A binder to this site on the STAS/SEC14 domain-containing protein from Roseimicrobium faces a mixed surface. Tryptophan, valine and methionine lie beside acidic and polar groups, so covering the nonpolar side chains risks stripping water from neighbors that need hydrogen bonds. The binder here is a nanobody. Every structure and binding effect below is a prediction from modelled interfaces, not a measurement.

Target: MQCPALEHGELAFNATRAFYRPRGIISPCLLVDLLCYVLQDVRARGRKEVLLNLTGISGFDSPDAEFRRWAVKRWARAANGEMRVALVLNPEYICPERSGMVTAAQEGLHAHVTSDEHEALEWLDVWRSML

Starting nanobody: QVQLVESGGGLVQAGGSLRLSCAASGSISSLDAMGWYRQAPGKQREVVATSMSDGTTNYADSVKGRFTISRDNDKNTVDLQMNNLKPEDTADYYCRALEIGEGRRLENYWGQGTQVTVSS

Predicted complex (target, then binder):
């Protein structure tokens, strides 16, 4: 089966972590599916940490809370409680009330959302150091 | 510099409970993570439970459902509530704190430990 991630960018790996920084215009539903695939592929390759930098993605307005909850539930299933996901978003896509983070906690998705990739990488580094 | 002091250890019968407490003091700006580790005689030190500053927690499989980590960022304390204790929980328990310091270096701090003994 052909990997859809190759159309928007490639997964990169180091010894411990995966990095995905897609670029381009994509519909929000397709983006949710793409990230589910990415999370599953990262797990299959034995990595528990992933940086997802979506600041290069465009083509839709910030989703409403219902869509965000649905997306987070999908990603939580894909990560299966086994991953640490650092998500980098442009600020306009980060809900001021952080409703996606509330849903992530409820669904067992271990995630961090920020607009600063350096902060996201620090979050992953701290988590790893504690294990 | 940061100093960590554990308390709450002791002797307890199997099935009992203990609450360990760890207080951080000194030149503290922000602790990015705190956690509890243990080392039984003749074994390597292992992680028991960790708490990130964002509220994220993690537990060793052997203690899930029995132990609860809680953190008070205002007091710079981390506690470990240990319920339904088993003889295999017998170990020295150590508090650890981790801070992102100057130059983004990770600074590790360890306590001196507190002994937990669970009798049959």
């Amino acid at each position: 089966m052909q990997c859809p991630a190759l159309e928007h960018g490639e997964l990169a790996f180091n010894a411990t972590r995966a990095f995905y920084r897609p670029r381009g215009i994509i519909s929000p539903c397709l983006l949710v599916d793409l990230l589910c695939y990415v999370l599953q592929d990262v797990r299959a390759r034995g990595r528990k940490e992933v940086l997802l930098n979506l600041t290069g993605i465009s083509g839709f307005d910030s989703p409403d809370a219902e869509f965000r909850r649905w997306a987070v539930k999908r990603w939580a299933r894909a990560a299966n409680g086994e991953m640490r996901v650092a998500l980098v978003l442009n600020p306009e896509y980060i809900c001021p009330e952080r409703s996606g983070m509330v849903t992530a906690a409820q669904e067992g998705l271990h995630a961090h959302v920020t607009s600063d990739e350096h902060e996201a990488l620090e979050w992953l580094d701290v988590w790893r150091s504690m294990l | 510099q940061v100093q960590l002091v554990e308390s709450g250890g002791g002797l307890v019968q199997a099935g009992g409970s203990l609450r360990l407490s760890c207080a951080a003091s000194g030149s503290i700006s922000s602790l990015d993570a705190m956690g509890w580790y243990r080392q039984a005689p003749g074994k390597q030190r292992e992680v028991v439970a960790t708490s990130m500053s964002d509220g994220t927690t993690n537990y060793a499989d052997s203690v899930k459902g029995r132990f609860t980590i809680s953190r008070d960022n205002d007091k710079n304390t981390v506690d470990l509530q240990m319920n339904n204790l088993k003889p295999e929980d017998t170990a020295d328990y150590y508090c650890r704190a981790l801070e992102i310091g100057e130059g983004r270096r990770l600074e590790n701090y360890w306590g001196q430990g507190t002994q937990v003994t669970v009798s049959s």

Residues are numbered sequentially along each chain, not by an antibody scheme. Mutations are always in the nanobody, and each variant is made from and compared with the incumbent, the best design so far.

## Variant 1

Ile100→Ser replaces a CDR3 side chain that rests against the target's helical Glu122 and Val126. Predicted binding is reduced, and no reliable pose emerges. Serine is probably too small and polar to cover this patch.

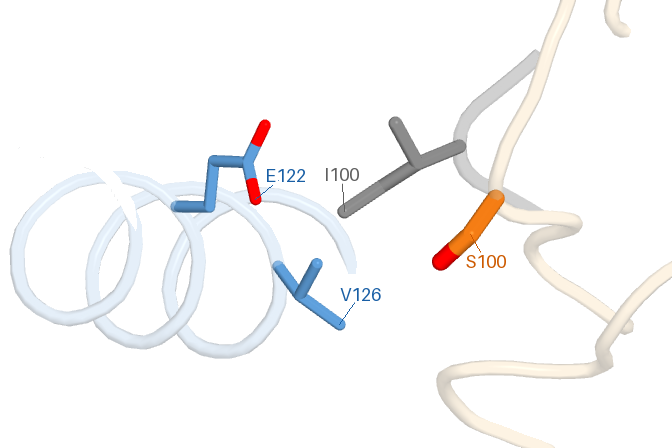
Ile100→Ser beside target Glu122 and Val126, with the old side chain gray, the new one orange and the target blue. In every panel, a dashed line is a polar contact in that particular model; some don't hold up in repeat predictions, and the text doesn't count them.

## Variant 2

Asp32→Asn alters a CDR1 contact with target Val126, and Leu106→Ile a CDR3 contact with Asp125. Predicted binding is unchanged. Asn32 still meets Val126, while Ile106 only grazes Ser129. Both mutations preserve size, which may explain the tolerance.

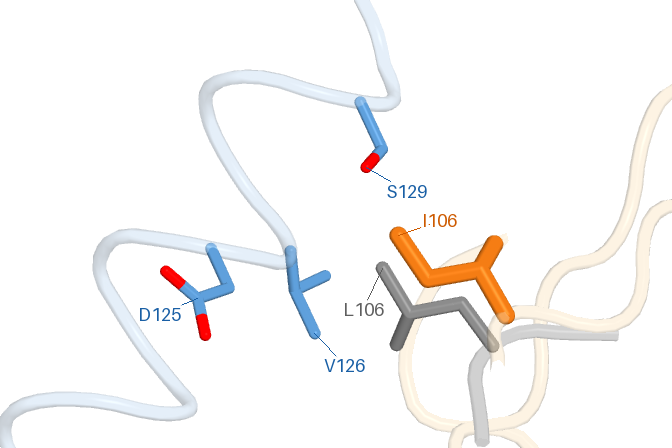
Leu106→Ile near target Asp125, Val126 and Ser129.

## Variant 3

Asn58→Ala removes a CDR2 amide that hydrogen-bonds to target Arg84. The change is computed to be neutral. Alanine lies against Trp127 instead, so the bond is either worth little or offset by this nonpolar contact.

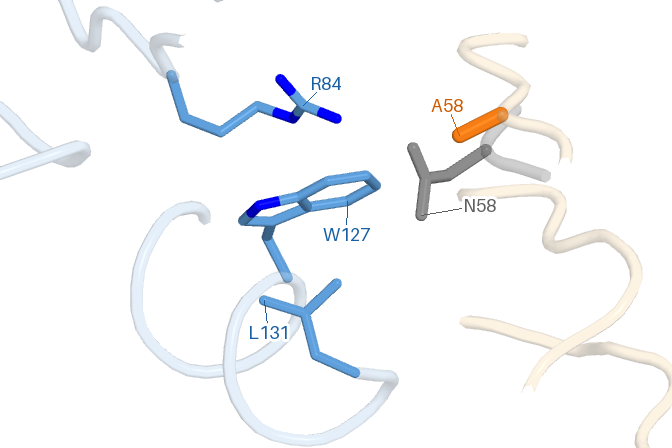
Asn58→Ala with target Arg84, Trp127 and Leu131.

## Variant 4

Asp32→Asn is paired with Ile100→Val. Both original residues touch target Val126, and Ile100 also touches Glu122. Predicted binding is improved, and this variant becomes the incumbent.

Asn32 stays on Val126, while Val100 retains only Glu122. Elsewhere, the binder's Arg96 gains a hydrogen bond to Ser129, and its Arg104 loses its packing and salt bridge with Glu122. These shifts do not clearly explain the gain, and neither mutation can be credited alone.

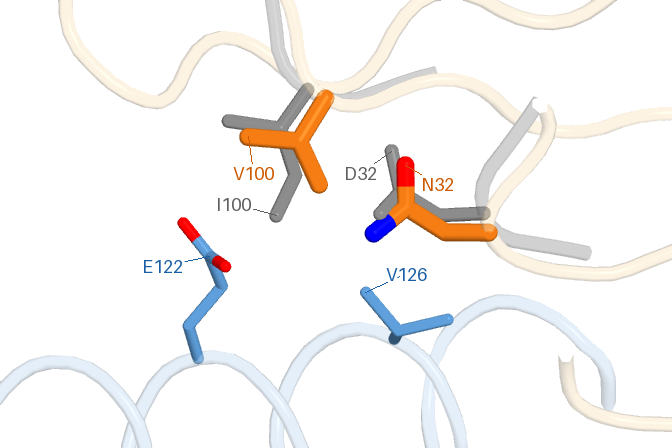
Ile100→Val and Asp32→Asn beside target Glu122 and Val126.

## Variant 5

Asp54→Leu and Arg104→Val exchange charges for hydrocarbon. In the incumbent, Asp54 of CDR2 hydrogen-bonds to target His112 and Trp123, and Arg104 of CDR3 forms a salt bridge with Asp125. The pair is computed to be strongly unfavorable, leaving no dependable pose. Neither replacement can supply those polar interactions, though either loss could dominate.

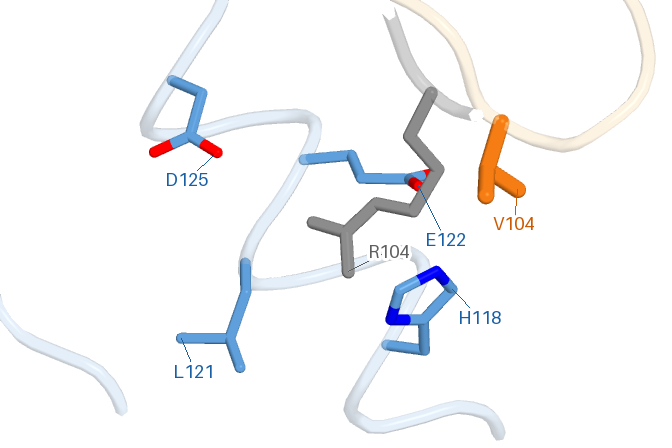
Arg104→Val near target His118, Leu121, Glu122 and Asp125.

## Variant 6

Arg104→Lys changes the cation paired with target Asp125. Predicted binding holds steady. Lysine forms a salt bridge with Glu122, suggesting that a flexible positive side chain can use either carboxylate.

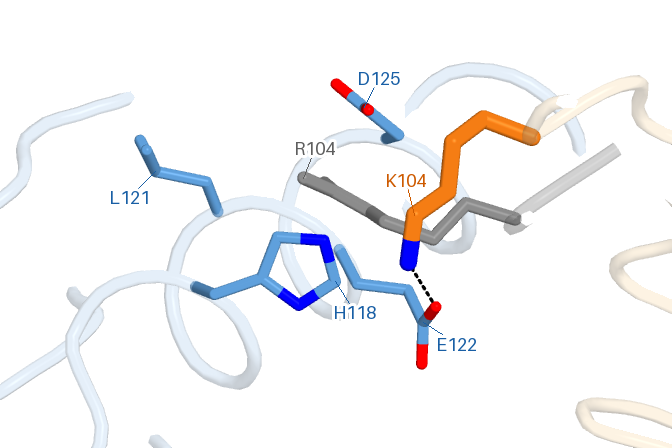
Arg104→Lys near target His118, Leu121, Glu122 and Asp125.

## Variant 7

Gly35→Lys adds a side chain where CDR1 just brushes target Met130, while Asn58→Tyr replaces the hydrogen-bond partner of Arg84. Predicted binding is greatly reduced, and the nanobody cannot be placed with confidence. Since alanine is tolerated at 58, the lost bond is an unlikely cause. Added bulk at either position, or a charge near Met130, is more plausible.

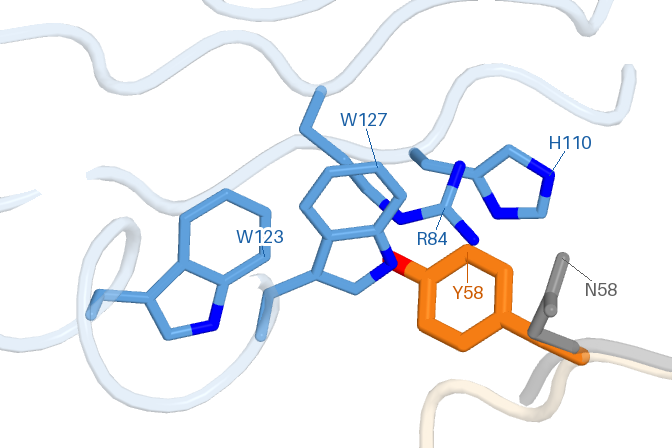
Asn58→Tyr among target Arg84, His110, Trp123 and Trp127.

## Variant 8

Asn32→Tyr enlarges a residue resting on target Val126, and Asn108→Ile changes a CDR3 residue with no lasting target contact. The combination is computed to be highly unfavorable and yields no trustworthy pose. Tyrosine may crowd the helix, or isoleucine may disturb the loop's shape.

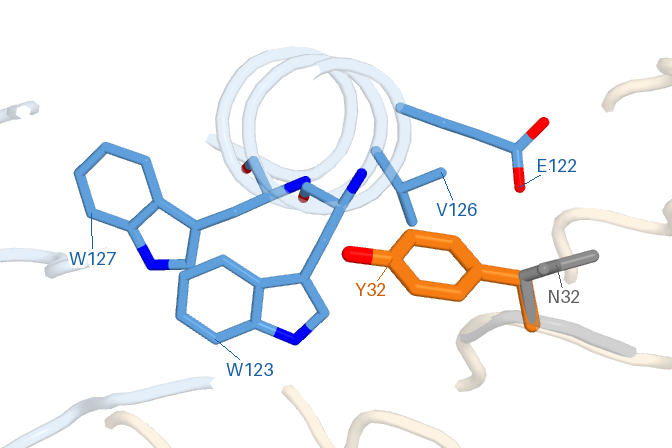
Asn32→Tyr near target Glu122, Trp123, Val126 and Trp127.

## Variant 9

Thr56→Asn and Thr57→Ile change adjacent CDR2 residues. Thr56 skims target Ala111 and Trp123, and Thr57 skims His110. Predicted binding is greatly improved, and both mutations enter the incumbent.

Asn56 hydrogen-bonds to His110 and the backbone of Ala111, and lies against Trp127. Ile57 touches His110 and Trp127 only lightly. The amide, longer than threonine and able both to donate and to accept hydrogen bonds, appears well suited to this junction of loop and strand, although its effect is not isolated.

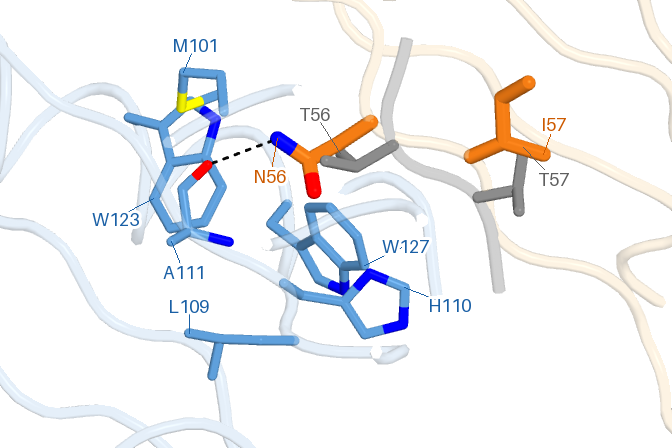
Thr56→Asn and Thr57→Ile near target His110, Ala111, Trp123 and Trp127.

## Variant 10

Thr50→Phe enlarges a CDR2 residue that touches only target Met130. The mutation is computed to be favorable and is carried forward. The ring spans Trp127, Met130 and Leu131, probably burying nonpolar surface at the helix end that threonine cannot reach.

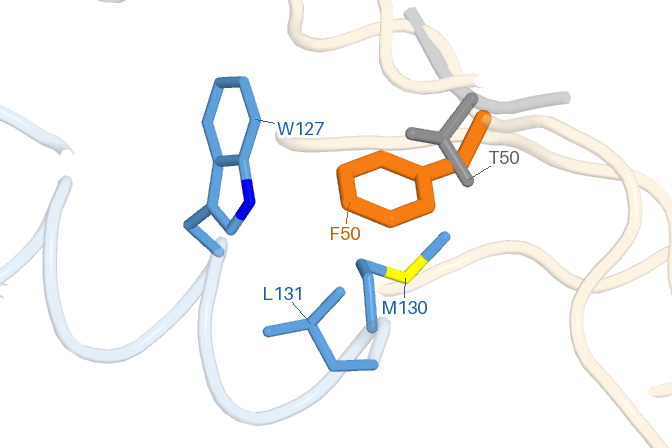
Thr50→Phe against target Trp127, Met130 and Leu131.

## Variant 11

Phe50→Leu replaces the ring on target Trp127, Met130 and Leu131, and Val100→Asn makes the contact with Glu122 polar. Predicted binding is sharply reduced.

Leu50 keeps all three partners and Asn100 hydrogen-bonds to Glu122. The binder's Val47 also reaches Leu131, and its Leu106 settles on Val126, so the contacts alone do not explain the loss. Leucine may fit less closely than a flat ring, or asparagine may cost more to desolvate than its bond repays.

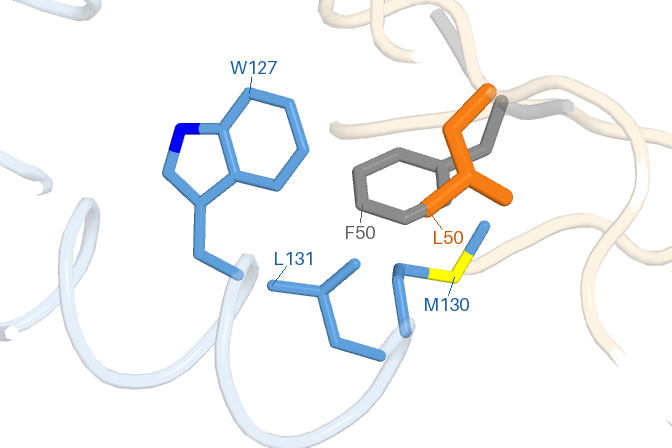
Phe50→Leu against target Trp127, Met130 and Leu131.

## Variant 12

Phe50→Ser shrinks the same ring contact, while Asp54→Tyr replaces the carboxylate bonded to target His112 and Trp123. Together they are computed to be very unfavorable.

Ser50 reaches only Met130, and Tyr54 lies against target Arg98 and His112 without the former hydrogen bonds. The binder's Tyr37 stops packing against Met130, though Arg104 gains contact with Glu122. Lost nonpolar cover and lost hydrogen bonds could both contribute.

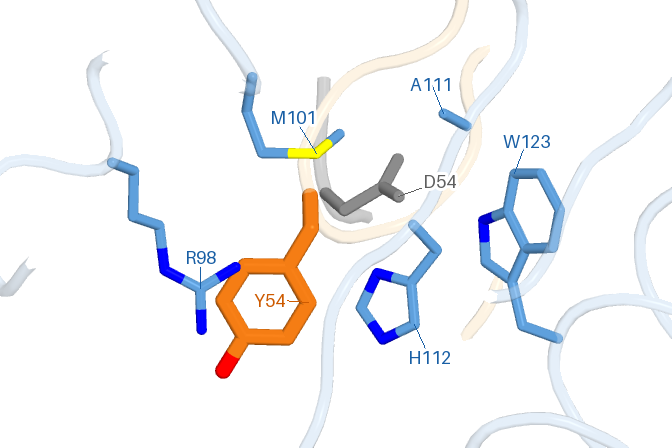
Asp54→Tyr among target Arg98, Met101, Ala111, His112 and Trp123.

## Variant 13

Val100→Ile restores the starting residue where valine touches target Glu122. Predicted binding is essentially the same. Isoleucine regains Val126 without evident benefit. Either branched hydrocarbon seems to serve, which cautions against crediting valine alone for variant 4.

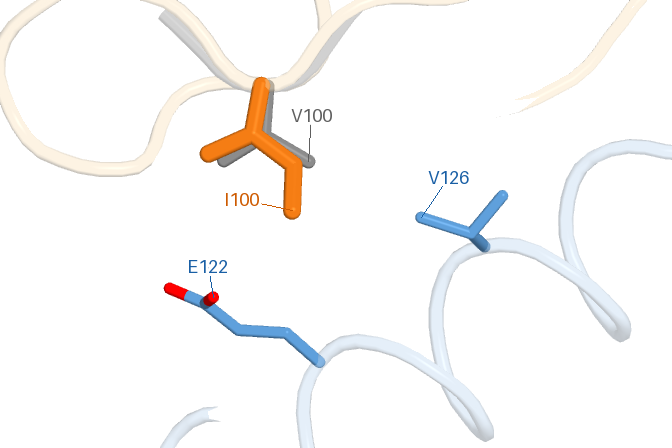
Val100→Ile beside target Glu122 and Val126.

## Variant 14

Phe50→Asn puts an amide in place of the ring covering target Trp127, Met130 and Leu131. Ile57→Thr reverts a glancing contact with His110 and Trp127. Predicted binding is much reduced.

Thr57 keeps those light contacts. Asn50 touches Met130 and hydrogen-bonds to its backbone, but leaves Trp127 and Leu131. That lost cover is the likelier cause, although the reversion may contribute.

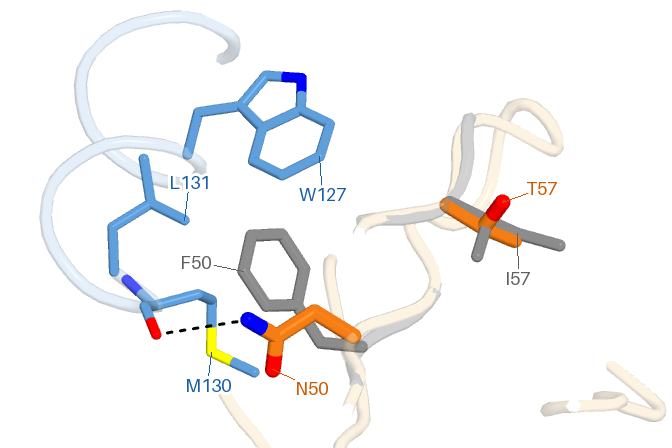
Phe50→Asn and Ile57→Thr near target Trp127, Met130 and Leu131.

## Variant 15

Arg96→Glu reverses the charge of a CDR3 residue that touches target Met130 and hydrogen-bonds to the side chain and backbone of Ser129. Leu106→Ile changes a residue that skims Asp125, Val126 and Ser129. The pair is computed to be strongly unfavorable.

The nanobody adopts a different pose. Glu96 meets target Ser27 and Leu30, while Ile106 touches target Leu34 and Tyr37 and forms a backbone hydrogen bond with His8. As Ile106 is tolerated in variant 2, suspicion falls on glutamate, which cannot donate a hydrogen bond to a backbone carbonyl as arginine can.

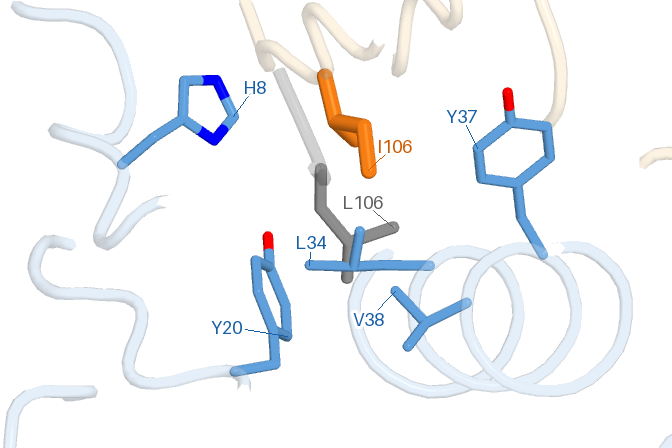
Leu106→Ile with target His8, Tyr20, Leu34, Tyr37 and Val38.

## Variant 16

Leu106→Gln makes the light contact with target Asp125, Val126 and Ser129 polar. Predicted binding is unchanged. Gln106 hydrogen-bonds to Ser129 while Arg96 loses its bond to that side chain, so one interaction may simply replace another. The binder's Asn56 also gains contact with Trp123.

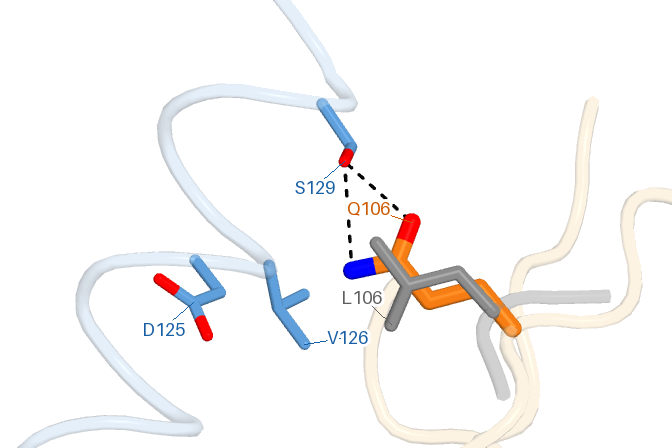
Leu106→Gln near target Asp125, Val126 and Ser129.

## What the predictions favor

The best design is variant 10, carrying Asp32→Asn, Thr50→Phe, Thr56→Asn, Thr57→Ile and Ile100→Val. Its interface is modelled with confidence, and its predicted binding is greatly improved over the start.

Final nanobody: QVQLVESGGGLVQAGGSLRLSCAASGSISSLNAMGWYRQAPGKQREVVAFSMSDGNINYADSVKGRFTISRDNDKNTVDLQMNNLKPEDTADYYCRALEVGEGRRLENYWGQGTQVTVSS

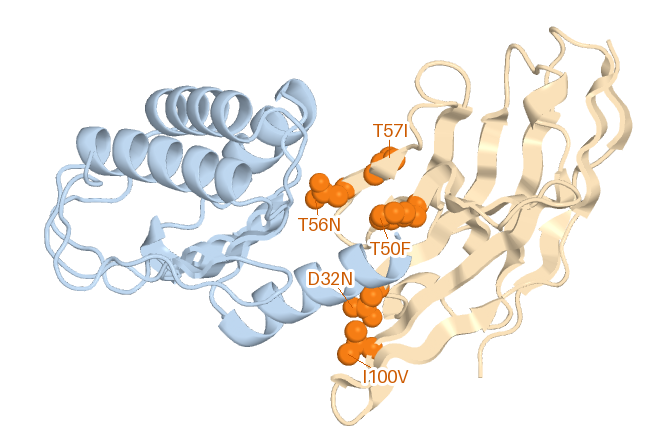
The final complex, with the target pale blue, the nanobody pale orange and side chains that differ from the start as orange spheres.

The predictions favor nonpolar cover over the target's last helix, from Trp123 to Met130, and the adjoining Leu131. The binder's Ala33, Tyr37, Met52 and Leu98 provide it throughout the successive incumbents, and phenylalanine at 50 extends it. Position 100 suits valine or isoleucine.

Around this core, the models favor matched polar groups: Asp54 for target His112 and Trp123, Asn56 (introduced with Ile57) for His110 and Ala111, Arg96 for Ser129, and arginine or lysine at 104 for Glu122 or Asp125. Positions 58 and 106 tolerate modest changes.

Serine at 100 is disfavored on its own. Evidence from paired mutations also argues against smaller residues in place of Phe50, loss of the carboxylate at 54, an acid at 96, and large side chains at 32, 35 or 58. An added hydrogen bond is not enough to improve predicted binding when it displaces another or costs nonpolar cover.